Designing a helical minibinder against a CopY family regulator

The site on this CopY family transcriptional regulator from Clostridia posed a problem of mixed chemistry. Its largely helical surface set hydrophobic side chains among glutamates, aspartates and lysines, so a partner had to cover greasy patches while accommodating charges of both signs. All structures and outcomes here were computed, not measured.

Target sequence: MENKAFEISEAELEVIKVLWKTDKPMTAQEVCDTVVNKEWKYTTASTLLSRLVEKGAVAYKKKGKSYLYYPIIKKEDYKQSQTKNLVSKLYDGSVKNLAVSLFKAGEMSADDIEEIKKMFNL

Starting binder, 64 residues forming two helices: SNASEAGLSPAEQRNARFVRMFTGLLARKERLLAAVEREGKDEALARALRKEIAEIRAHLRVME

In silico complex, binder last:
């Protein structure tokens, strides 16, 4: 399993989060109806789903004239890759520098150090 | 301990701890940016901090 950085927009993230919460593939209309407080049109949901398919994050299968969408990437894998991207962008790939910065913020405990080690396999 | 997070999986507990840690980091970076902007002497540092803050905020949205 290879973790690759995906360039998912904030709108696209809202869509794939909906897919991650359900155990079953969803139509674009179902996604549209599920996204709270956005009041998206069908075409907005359909466009975002299509972009996620192009990026390899979501797949679909046909059901009659409709498509049923489901996530290819796992939520936890995506979160881990995004944390690694953050460390790369802000800390030159140094988990140590991240840990120092978090320690200076006053939120670092022994349990927190252990969780960072687990995330980066240290 | 894992038991203190009733109803959360180990992954969800880890996620909540990361959210807390990055929220604290964000708050400290925002305070630093405010100080740099008040002095108005280092626009490059202010710009870098704004970018860093935006990245941390985007990351928190992922971790939610």
């Amino acid at each position: 399993m290879e973790n690759k950085a995906f360039e998912i927009s904030e709108a696209e993230l809202e869509v794939i989060k909906v897919l991650w919460k359900t155990d079953k593939p969803m139509t674009a209309q179902e996604v549209c109806d599920t996204v709270v407080n956005k009041e998206w049109k069908y075409t907005t949901a359909s466009t975002l789903l299509s972009r996620l398919v192009e990026k390899g994050a979501v797949a679909y299968k046909k059901k009659g004239k409709s498509y049923l969408y489901y996530p290819i990437i796992k939520k936890e894998d995506y979160k881990q890759s995004q944390t690694k991207n953050l460390v790369s962008k802000l800390y030159d790939g140094s988990v140590k520098n991240l840990a120092v910065s978090l320690f200076k913020a006053g939120e670092m405990s022994a349990d927190d150090i252990e969780e960072i080690k687990k995330m980066f396999n240290l | 301990s894992n038991a203190s997070e009733a109803g959360l999986s180990p992954a969800e507990q880890r996620n909540a701890r990361f959210v807390r840690m990055f929220t604290g980091l964000l708050a400290r970076k925002e305070r630093l940016l405010a100080a740099v902007e008040r002095e108005g002497k280092d626009e490059a540092l202010a710009r870098a901090l704004r970018k860093e803050i935006a990245e941390i905020r985007a990351h928190l949205r992922v971790m939610e």

Each variant was built on the current lead and compared with it. Mutations always refer to the binder.

1. M21L and A54S were made together. M21, in helix 1, lay against target L102 and D112, while A54, in helix 2, had no consistent contact. In this variant the predicted association was stronger, and it became the current lead. L21 kept the D112 contact, binder R17 also reached D112, and S54 stayed clear of the target. These small shifts did not explain the gain or single out either mutation.

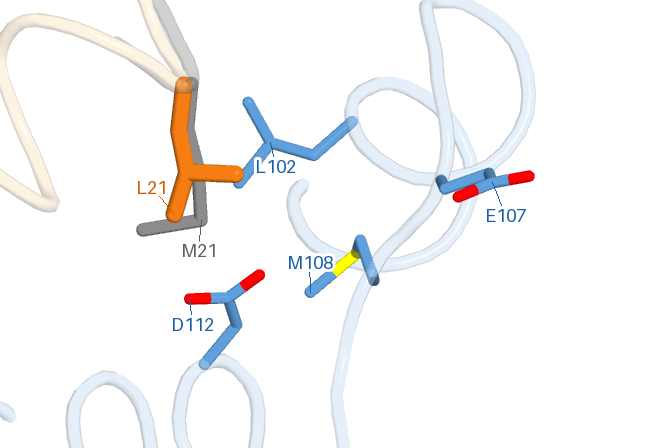
M21L beside target L102, E107, M108 and D112, with the old side chain gray, the new one orange and target residues blue. Here and below, any dashes link polar atoms that lie close in one sampled model; the text goes by what most predictions agree on, which may be fewer bonds.

2. H59T replaced a helix 2 histidine that rested on target Q82, T83 and L86 and hydrogen-bonded to T83. Predicted binding held steady, so histidine stayed. Threonine still touched T83 and L86 but lost Q82 and the hydrogen bond, suggesting that these two contacts were dispensable.

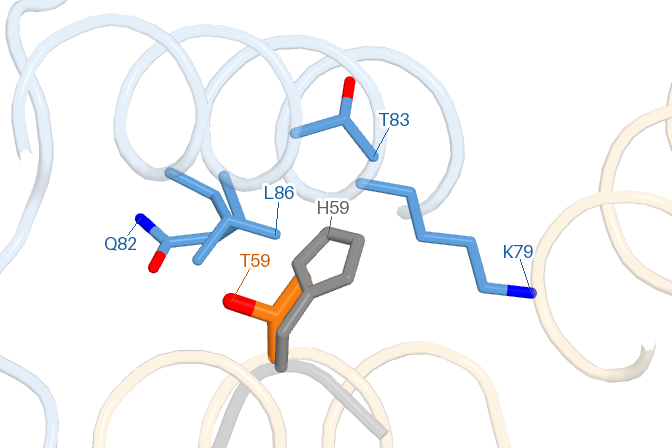
H59T with target Q82, T83 and L86.

3. F22W and E52N changed a phenylalanine against target L86 and L98 and a glutamate against L90. Predicted affinity fell sharply, and both were discarded. The binder could not be placed reliably, leaving no contacts to interpret. Tryptophan may have crowded the leucines, but E52N could also have been responsible.

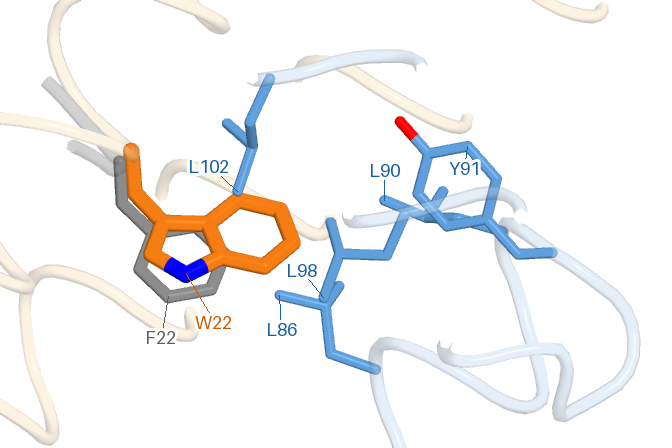
F22W among target L86, L90, L98 and L102.

4. E52D shortened the helix 2 glutamate lying on target L90. The modelled binder appeared to hold the target more tightly, and this became the current lead. D52 still touched L90. In helix 1, binder N15 traded its hydrogen bond to target K79 for one to the E76 backbone, and binder E12 approached E76 despite their like charges. The shorter acid may have let the binder settle differently.

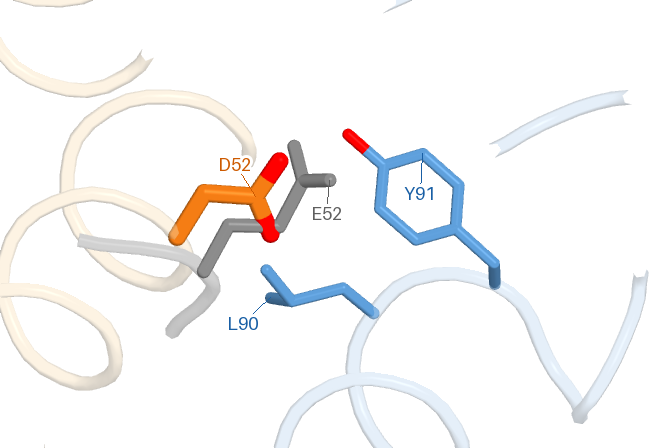
E52D near target L90 and Y91.

5. H59Y put a larger ring in place of the histidine on target Q82, T83 and L86. The predicted interaction was about as strong as in the current lead, which was retained. Tyrosine reproduced those contacts and the T83 hydrogen bond, apparently offering little beyond histidine.

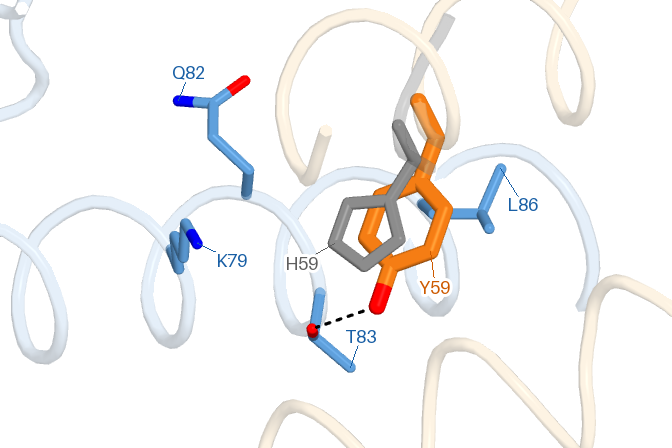
H59Y with target Q82, T83 and L86.

6. R14Y and F22I altered helix 1, where R14 hydrogen-bonded to target Q80 and F22 touched L86 and L98. Predicted binding weakened, and neither was kept. Y14 lay against target E115 instead, while I22 reached only L86. Lost hydrophobic coverage was a plausible cause, though the lost hydrogen bond could also have mattered.

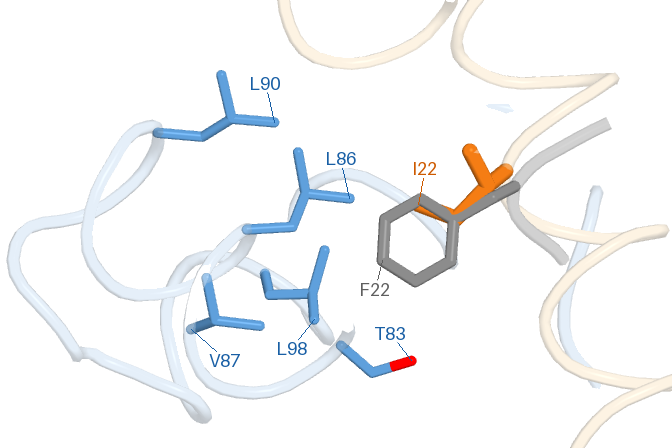
F22I with target L86, L90 and L98.

7. R61Y and E64F changed the binder's C-terminal end. R61 formed salt bridges with target E10 and E14 and a backbone hydrogen bond to K17, while E64 only grazed K17 and K79. Computed affinity dropped steeply, and the pair was rejected. Both new rings made only glancing contact. Removing a positive charge from two glutamates was the likeliest cost, although neither mutation was tested alone.

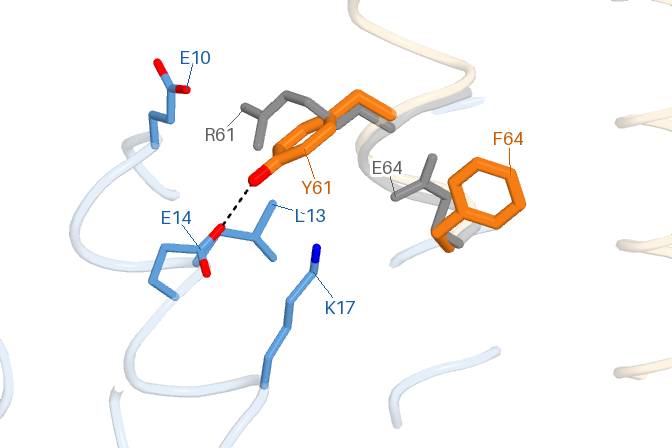
R61Y and E64F near target E10, L13, E14 and K17.

8. E55Y replaced the helix 2 glutamate that formed a salt bridge with target K89. The binder was predicted to bind far less tightly, so glutamate remained. Tyrosine lay against K89 without the charge pairing, and binder E12 and N15 lost contact with target E76. The bulky ring may have disturbed how the binder sat.

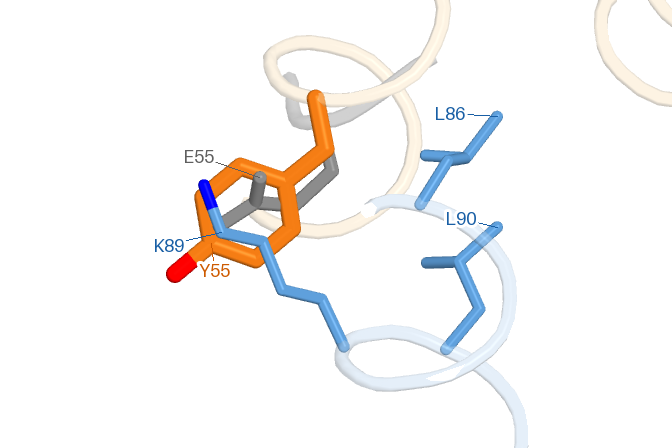
E55Y beside target L86, K89 and L90.

9. A11H enlarged a helix 1 alanine touching target E76. The modelled association was weaker, and alanine was kept. Histidine still touched E76, and binder N15 gained contact with K79. The contacts gave no clear reason, though this spot may suit a small side chain.

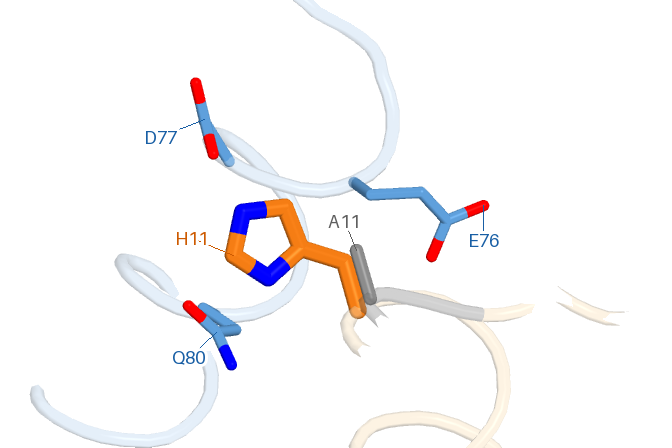
A11H near target E76, D77 and Q80.

10. I56L moved the branch point of a helix 2 side chain resting on target L86 and L90. Binding weakened in the prediction, and isoleucine stayed. Leucine reached only L90, and binder E12 and N15 left target E76. Since the two residues are isomers, shape probably mattered more than hydrophobicity.

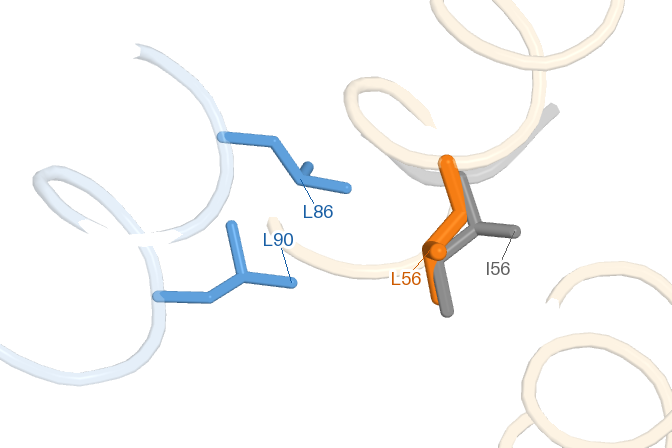
I56L against target L86 and L90.

11. E12K reversed the charge of a helix 1 glutamate lying against the likewise negative target E76. Expected affinity held, and the current lead stood. Lysine touched E76 but formed no salt bridge. Water may have screened the original repulsion, leaving little to gain by removing it.

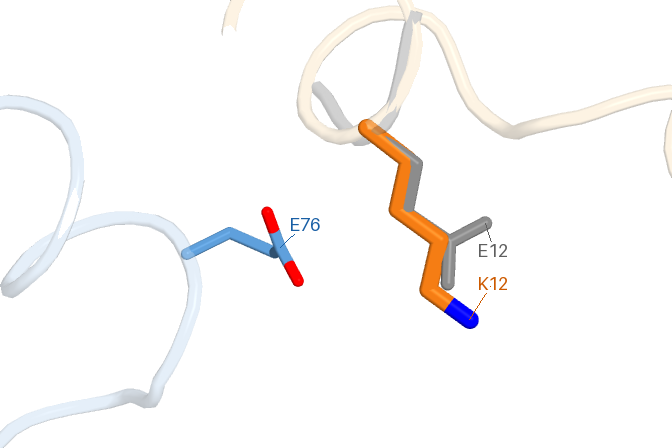
E12K next to target E76.

12. R20A removed a helix 1 arginine that formed salt bridges with target E107 and D112 and hydrogen-bonded to the E107 backbone. The modelled binder appeared to bind less tightly, and the mutation was dropped. Alanine made no lasting contact. A new salt bridge from binder R17 to target E115 apparently failed to compensate at this acidic patch.

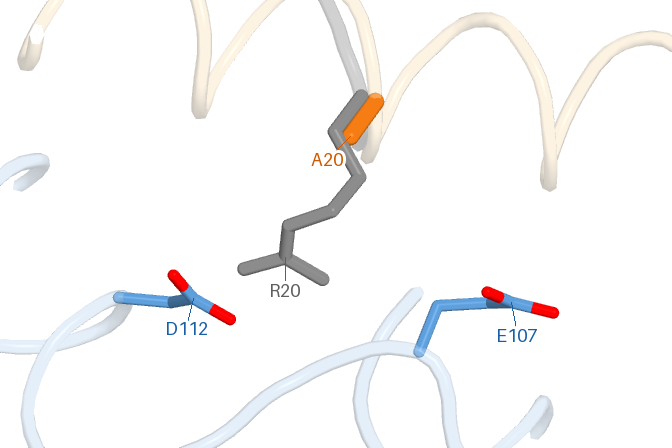
R20A near target E107 and D112.

13. H59W placed an indole where histidine met target Q82, T83 and L86. The predicted interaction was stronger, making this the current lead. Tryptophan kept all three contacts and the T83 hydrogen bond. Binder F22, E55 and R61 gained packing against target L90, K89 and E10, respectively, while some helix 1 contacts with E76 and E115 lapsed. The broad double ring probably covered this surface more fully than histidine, threonine or tyrosine.

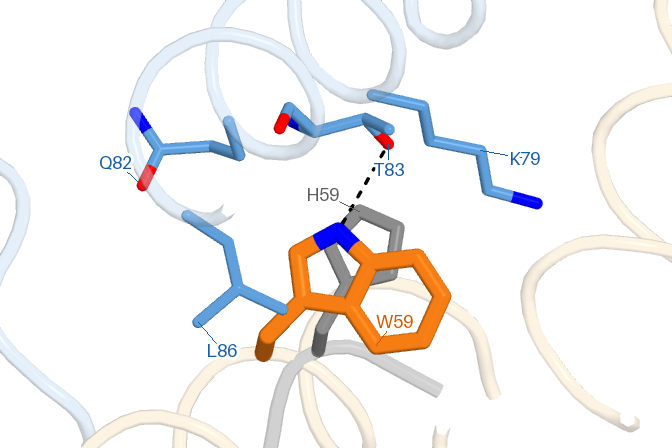
H59W over target Q82, T83 and L86.

14. L21M restored methionine where leucine now touched target L102. Predicted binding was essentially unchanged, and leucine stayed. Methionine reached both L102 and M108, so either hydrophobic residue seemed to serve. This cast doubt on leucine as the source of the first variant's gain, although the background had since changed.

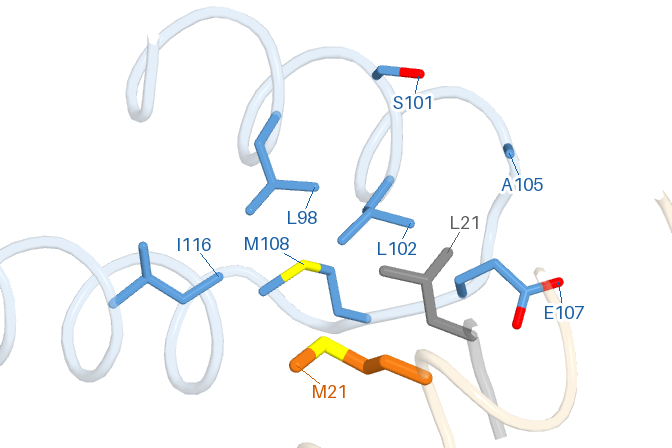
L21M among target L98, L102, M108 and I116.

15. R14Y and R20A removed two helix 1 arginines. R14 now lay on target E115 and M119, while R20 only brushed E107. Computed affinity decreased, and both arginines were retained. Y14 kept only M119, and A20 had no steady partner. Losing positive charge near an acidic surface could explain this, but R20A had already been costly alone, so the share of R14Y was uncertain.

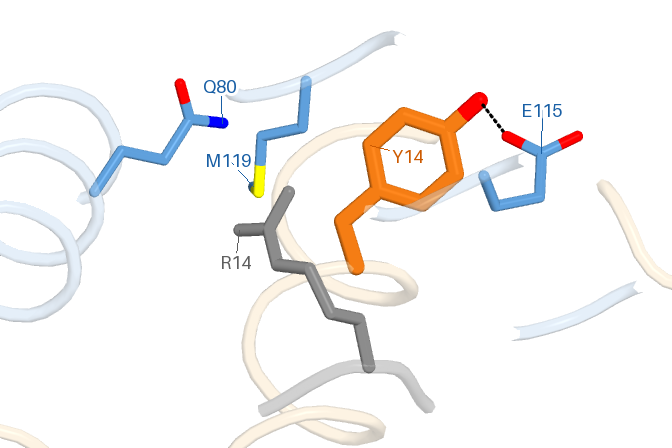
R14Y near target Q80, E115 and M119.

16. E55K reversed the charge of the glutamate paired with target K89. The binder was predicted to bind about as tightly, and the current lead was kept. Lysine still lay along K89, without a salt bridge. That bridge was therefore probably dispensable, and the penalty for E55Y more likely came from the ring's bulk or rigidity.

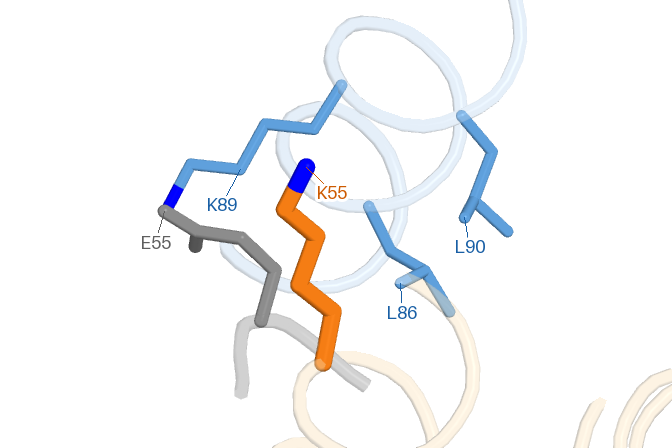
E55K beside target L86, K89 and L90.

The best design came from variant 13 and carried M21L, E52D, A54S and H59W. Its interface was modelled with confidence, and its predicted binding was far stronger than that of the starting binder.

Final sequence: SNASEAGLSPAEQRNARFVRLFTGLLARKERLLAAVEREGKDEALARALRKDISEIRAWLRVME

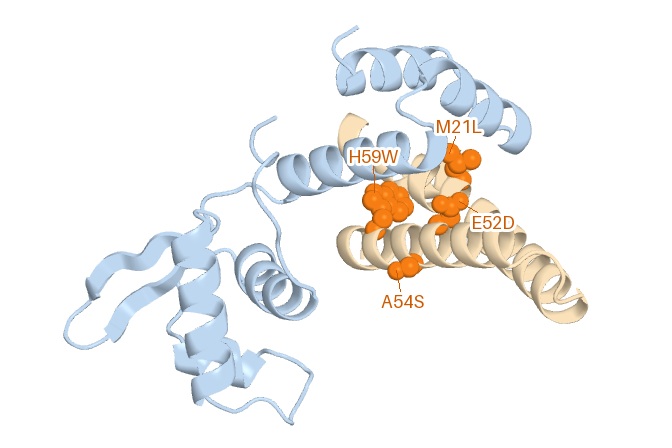
The final complex, with the target pale blue, the binder pale orange and side chains that differ from the start as orange spheres.

The predictions favored close coverage of the target helix running from Q82 to L90. On the binder, that meant tryptophan at 59, isoleucine rather than leucine at 56, and aspartate rather than glutamate at 52. Phenylalanine at 22 was best left alone, although its replacements were tested only alongside other mutations. Position 21 accepted leucine or methionine against target L102. Binder F18 and V62 extended the packing but were never varied.

Around this core, the models favored arginine at binder position 20, near target E107 and D112, and probably at 61, facing E10. The case for arginine at 14 was less certain. Charge mattered little at binder positions 12 and 55, where glutamate and lysine both served. The predictions argued against stripping arginines from the target's acidic patches and against adding histidine at binder position 11 or tyrosine at 55. Extra aromatic bulk paid off only at position 59, and only as tryptophan.